Interviewer: The target is a DUF1642 domain-containing protein from Enterococcus: MNKQDKKKLTKHIELNQHMTEISMFGRTAVVDVVPSDRLIDLIDELASPVKVPKFVGELLDYYRNSTDVDLLALLICFKDWYFRKDKLSENEEAIDWLVRHPEKFMKAWLDGYEVEEEPKWVVKIEDNGSAYFVDFFDELQPHLVYGLSGEVMRFDSEDKANAIVTLIECGTVEKV

The starting design, our first reference, is a 67-residue minibinder: SRRRRRRLARRVLRELYPLLVDFMQFFEELYDRGGGDEEEEEEDEEEFDEALDDLEEEFRERLRELQ

Predicted complex (target, then binder):
């Protein structure tokens, strides 16, 4: 457990501890306690790898796999990108994300990371249960199925799913 | 020994975590200001270089302390 994790655990205990009385063998003692479910949640969070978008993970994979000390090289790359503006747009999205998430960046670099799966969107219609949009029959008749099965159309952007809601004039967009 | 130096370097980076985060927060502020005229860009680059030099100096100092 690193020094920062210890500080986070210590702060959690300090903020959440409270006194209670316990009785054993005819005696009463006042003890300090911390709710165990919140402490367990924090421990699980600290033990979990940082989740990063796929395009960020690709950039980090490139630089971390070179050597353990190439963080300075990555920071020089940020300098070149920012001041010379001659780097490509794909790296631009990853650099933007990393610059906007300083703590996640450093934790991902030092402790590792997992790639967060890209969100998908579905169109849901509530009508005597949960129906989901699959595709269109002839003449733009919506094909719906009950239950979130594999045949339900999954969109890679919320805007695309909203367009379907507009066309069929019903339903809501749900993130999956 | 190359392997030992890499382990020491990683350990030092973990100890410098707050300074690393501070550096990235400084860069985030610089990034949010955006580019300016030629004079502003020169000042921003000098500030970046100074901050990076400070970070590298701290890293080297801590590494020497660990041998």
């Amino acid at each position: 457990m690193n020094k920062q994790d210890k500080k986070k655990l210590t702060k959690h205990i300090e903020l959440n501890q409270h006194m209670t009385e316990i009785s054993m063998f005819g005696r009463t003692a006042v003890v300090d306690v911390v709710p165990s479910d919140r402490l367990i949640d924090l421990i699980d969070e600290l033990a979990s790898p940082v989740k990063v978008p796929k395009f960020v993970g690709e950039l980090l994979d490139y630089y971390r796999n070179s050597t353990d000390v190439d963080l300075l090289a990555l920071l020089i790359c940020f300098k070149d990108w920012y001041f010379r503006k001659d780097k490509l747009s794909e790296n631009e999205e990853a650099i933007d994300w990393l610059v906007r998430h300083p703590e996640k960046f450093m934790k991902a670099w030092l402790d590792g990371y997992e790639v967060e799966e890209e969100p998908k969107w579905v169109v849901k219609i509530e009508d005597n249960g949960s129906a989901y949009f699959v595709d269109f029959f002839d003449e733009l008749q919506p094909h719906l199925v009950y239950g979130l099965s594999g045949e339900v159309m999954r969109f890679d952007s919320e805007d695309k799913a909203n367009a379907i809601v507009t066309l069929i004039e019903c339903g809501t967009v749900e993130k999956v | 020994s190359r392997r030992r130096r890499r382990r020491l370097a990683r350990r030092v980076l973990r100890e410098l975590y707050p300074l690393l985060v501070d550096f990235m927060q400084f860069f985030e502020e610089l990034y949010d200001r955006g580019g300016g005229d030629e004079e502003e860009e020169e000042e921003d680059e000098e500030e970046f270089d100074e901050a990076l030099d400070d970070l590298e100096e701290e890293f080297r100092e801590r590494l020497r302390e660990l041998q």

Where do they meet?

Designer: Binder helix 1 covers a largely hydrophobic helical surface, including target Phe78, Tyr82, Val99, Met106 and Leu110. Helix 2 meets target Leu75, Lys79 and Phe83. Residues numbered above 67 are the target's; the others are the binder's unless marked. Every structure and binding outcome here is computed, not measured.

Interviewer: What about A9Q+Y17P+E28R, in helix 1? Ala9 grazes Val69, Tyr17 contacts target Gln4, Met106 and Leu110, and Glu28 rests on Val99.

Designer: It is a predicted loss. Pro17 has no steady partner, and Gln9 and Arg28 make only glancing contacts. Proline probably disturbs the helix as well as removing the tyrosine's packing.

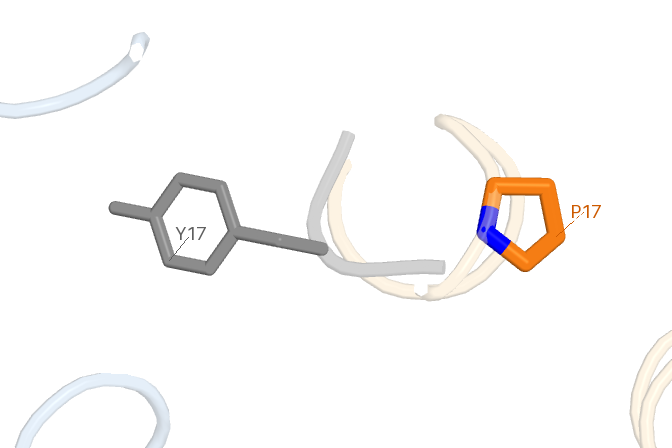
Y17P, with the old binder laid onto the new pose; close-ups show old side chains gray, new ones orange and target residues blue, though none is near enough here. The close-ups each come from a single predicted structure, whose polar contacts are dashed; the text goes by what most predictions agree on, which may be fewer bonds.

Interviewer: And Y31R+D44Y+E45G? Tyr31 sits among Trp81, Tyr82, Val99 and Arg100 and hydrogen-bonds to Asp96. Both helix 2 acids touch Phe83, and Glu45 pairs with Lys79.

Designer: The calculation strongly disfavors it. No reliable pose emerges, so I can only suspect the lost aromatic packing and a helix loosened by glycine.

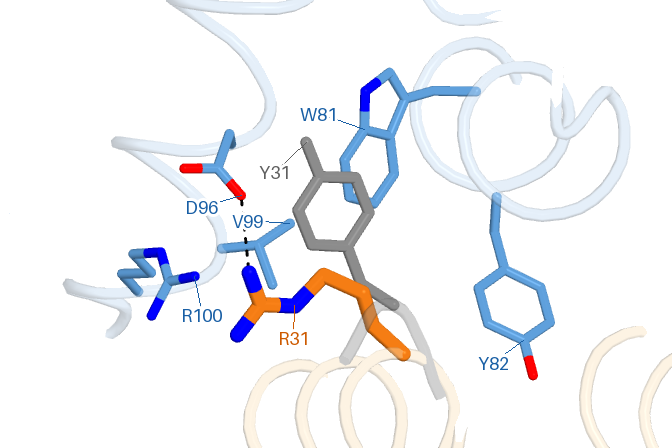
Y31R beside target Trp81, Tyr82, Asp96, Val99 and Arg100.

Interviewer: Y17K+F23L+E28F changes Tyr17 and Glu28 again, plus Phe23, which lies against Leu75.

Designer: This candidate is disfavored. Phe28 reaches Val99 and Arg100, but Lys17 keeps only Met106 and Leu23 scarcely reaches Leu75. One new ring apparently cannot repay the two removed.

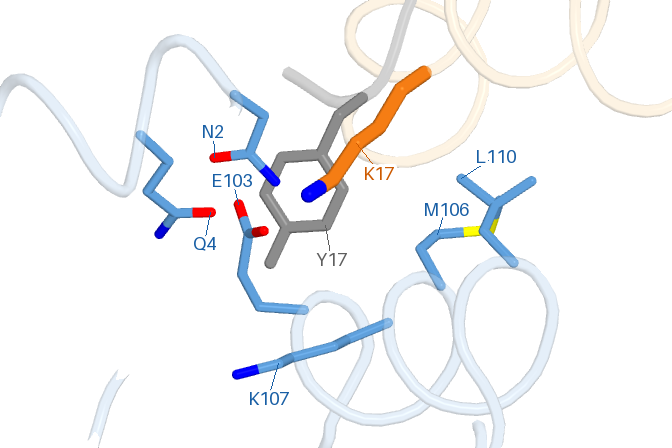
Y17K with target Gln4, Met106 and Leu110.

Interviewer: How does L13M+Y31N+E45L fare? It replaces Leu13, on Leu110, along with the Tyr31 ring and the Glu45 charge.

Designer: The predicted loss is large. Met13 shifts to Leu71 and Leu72, and Leu45 keeps its packing without the salt bridge. Asn31 still hydrogen-bonds to Asp96 but loses the ring's contacts, suggesting that the bond alone is insufficient.

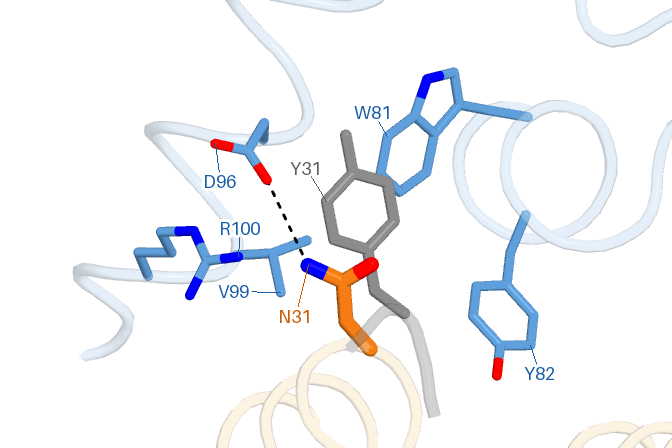
Y31N with target Trp81, Tyr82, Asp96 and Val99.

Interviewer: Consider L30I+G34M+D49A. Leu30 makes a backbone hydrogen bond to Tyr82, loop residue Gly34 brushes that tyrosine, and Asp49 pairs with Lys79.

Designer: It is heavily disfavored, with no trustworthy pose. Lost loop flexibility or the missing salt bridge could contribute.

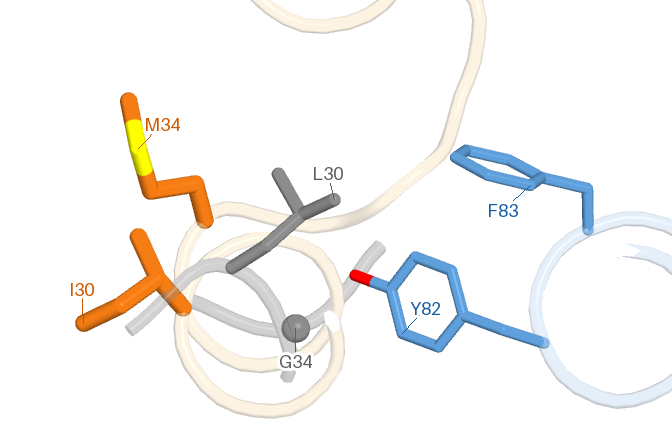
L30I+G34M, laid onto the earlier design's pose, near target Tyr82 and Phe83.

Interviewer: What of F27I+L30M+F48M? Besides Leu30, it changes Phe27, against Phe78, Tyr82 and Val99, and Phe48, against Lys79 and Phe83.

Designer: A large predicted loss follows, and the binder's placement is uncertain. Removing two rings together may leave this aromatic patch poorly covered.

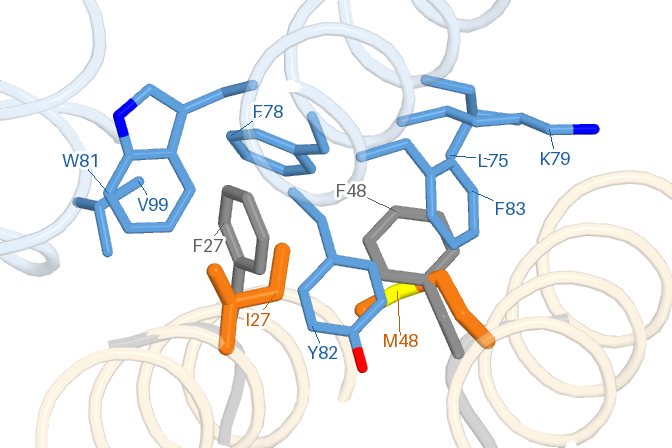
F27I+F48M among target Phe78, Lys79, Tyr82 and Phe83.

Interviewer: L20I+F27L alters Phe27 together with Leu20, which touches Leu71 and Met106.

Designer: The calculation disfavors the pair. Ile20 loses Leu71, and Leu27 loses Tyr82. Both remain hydrophobic, so shape and reach seem to matter.

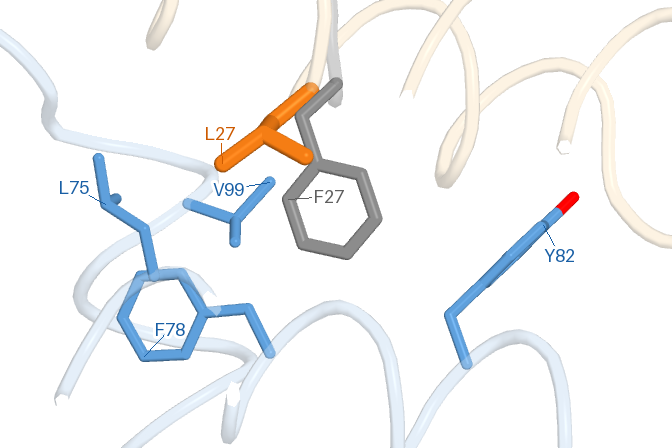
F27L with target Leu75, Phe78, Tyr82 and Val99.

Interviewer: And L13V+F27V, at the Leu110 contact and the same aromatic patch?

Designer: That brings a predicted loss. Val13 keeps Leu110 and adds Leu71, but Val27 holds only Val99. Valine is probably too short to span the patch.

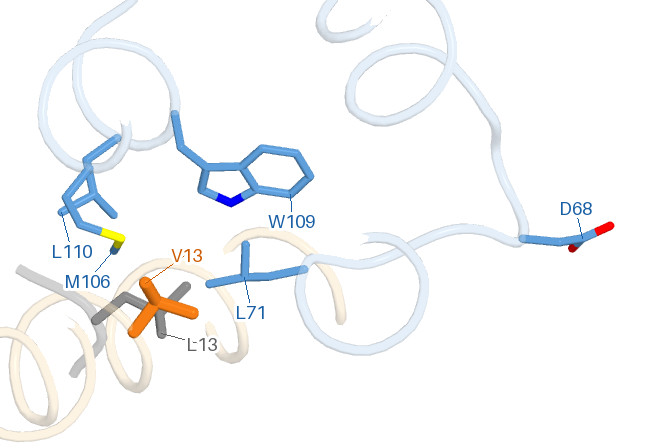
L13V near target Leu71, Met106, Trp109 and Leu110.

Interviewer: What happens with M24L+E41F? Met24 contacts Phe78, Val99, Pro102, Phe105 and Met106, while Glu41 in helix 2 just grazes Phe83.

Designer: It is favored by the calculation and becomes the reference. Leu24 retains Pro102, Phe105 and Met106, and Phe41 lies against Tyr82 and Phe83. Covering those rings plausibly supplies the gain, though neither mutation appears alone.

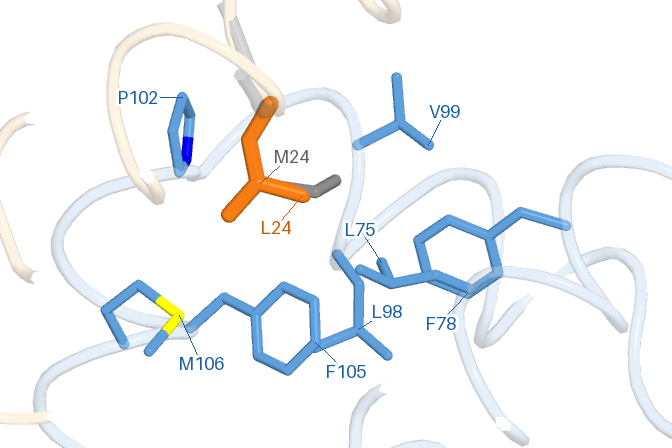
M24L among target Phe78, Val99, Pro102, Phe105 and Met106.

Interviewer: From there, take Y31R+E45L+L52A. Tyr31 still sits by Trp81 and Asp96, Glu45 now pairs with Arg84, and Leu52 touches Leu75.

Designer: The result is a large predicted loss, without a dependable pose. Arginine may suit position 31 poorly so near Arg100, but the salt bridge and Leu52's bulk also disappear.

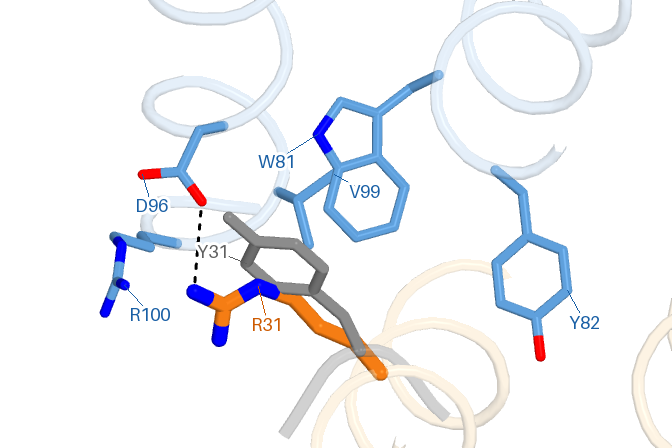
Y31R with target Trp81, Tyr82, Asp96 and Arg100.

Interviewer: How about R14H+F27Y? Arg14 lies on Leu110, hydrogen-bonds to its backbone and pairs with Asp111. Phe27 still meets Phe78, Tyr82 and Val99.

Designer: It is strongly disfavored. Tyr27 keeps that packing and adds a hydrogen bond to the Phe78 backbone, while His14 loses both polar links. Those links may be important, or burying the hydroxyl may be costly.

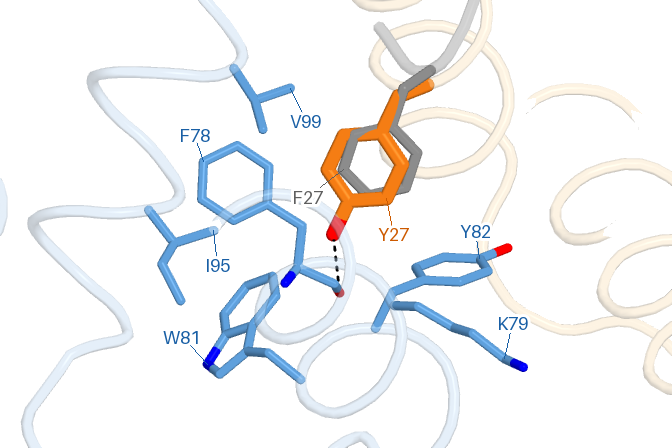
F27Y beside target Phe78, Trp81, Tyr82 and Val99.

Interviewer: Y17M+F27L+D49H replaces Tyr17, now touching only Met106, along with the Phe27 ring and Lys79's partner Asp49.

Designer: Here the predicted loss is large. Met17 keeps Met106, Leu27 holds only Phe78, and His49 touches Lys79 without a salt bridge. Phe41 also loses Tyr82, so thinner packing may compound the missing charge.

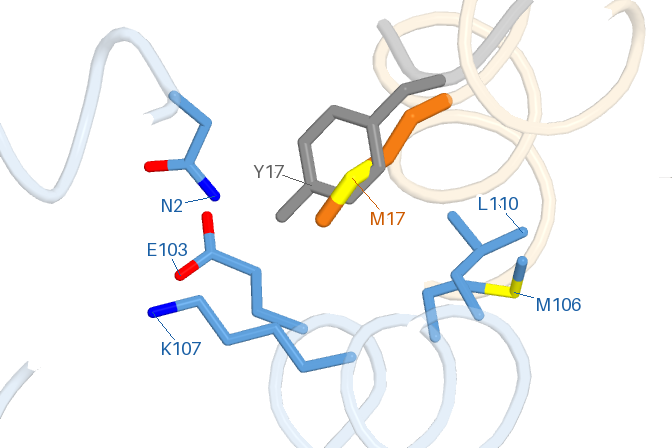
Y17M near target Glu103, Met106, Lys107 and Leu110.

Interviewer: And D32E+E45S? Asp32 pairs with Arg100, while Glu45 pairs with Arg84 and rests on Lys79 and Phe83.

Designer: The calculation disfavors it. Glu32 only brushes Arg100, and Ser45 keeps just Phe83. Both bridges vanish although position 32 stays acidic, suggesting that geometry matters alongside charge.

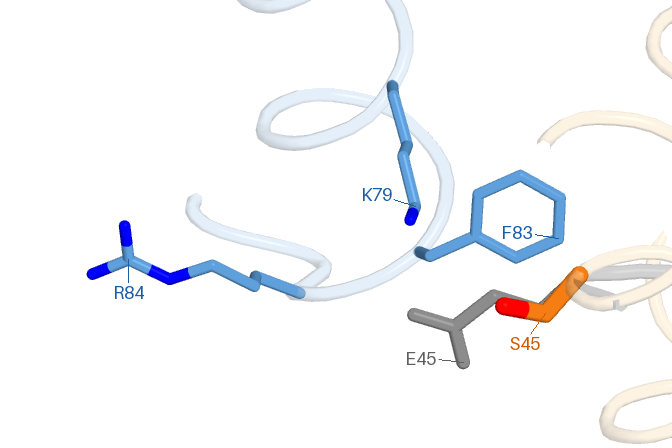
E45S with target Lys79, Phe83 and Arg84.

Interviewer: What about Y17M+L20V? Both original residues touch Met106, and Leu20 also reaches Leu71.

Designer: That is a predicted loss. Both replacements keep Met106, but Val20 misses Leu71, and nearby Val21 and Gln25 lose contacts. The smaller side chains probably seat this stretch less snugly.

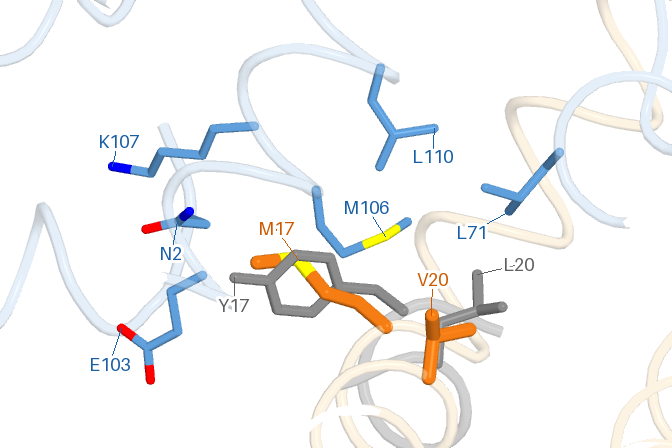
Y17M+L20V beside target Leu71, Met106 and Leu110.

Interviewer: How does F27M+E28R+E61R fare? Phe27 occupies the aromatic patch, Glu28 touches Val99, and Glu61 in helix 2 has no steady target contact.

Designer: It gives a predicted gain and becomes the reference. Met27 contacts Leu75, Phe78 and Val99, while Leu30 now settles against Tyr82 and Phe83. Flexible, unbranched methionine may fit where the branched replacements could not. Arg28 lies along Val99 and Arg100 despite the like charge, and Arg61 has no steady partner. No single mutation can take the credit, and E28R also appears in a disfavored candidate.

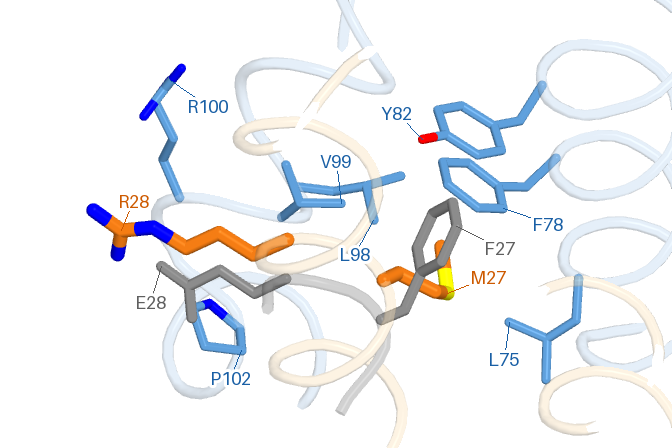
F27M+E28R among target Leu75, Phe78, Tyr82, Val99 and Arg100.

Interviewer: Which design is best overall?

Designer: The one carrying M24L+F27M+E28R+E41F+E61R, a large predicted gain over the start, with a confidently modeled interface: SRRRRRRLARRVLRELYPLLVDFLQFMRELYDRGGGDEEEFEEDEEEFDEALDDLEEEFRRRLRELQ

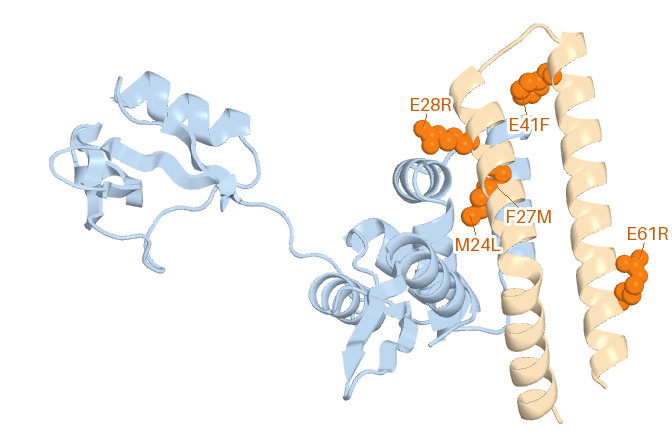
The whole final complex, with the target pale blue, the binder pale orange and side chains differing from the start as orange spheres.

Interviewer: What does this target want from a binder?

Designer: The predictions favor broad hydrophobic coverage, though the mutations come in groups, so each position's role is inferred. Around target Met106, they favor binder Tyr17, Leu20 and Leu24. Around target Phe78, Tyr82 and Phe83, they favor methionine or phenylalanine at 27, leucine at 30, and aromatic rings at 41 and 48. Tyr31 offers both packing and a hydrogen bond to Asp96, and every candidate replacing it is strongly disfavored.

They also favor keeping the surrounding salt bridges: binder Arg14 with target Asp111, and binder Asp32, Glu45 and Asp49 with target Arg100, Arg84 and Lys79, respectively. They argue against proline within helix 1, branched aliphatic residues at 27, isoleucine or valine at 20, and mutations that break those charge pairs.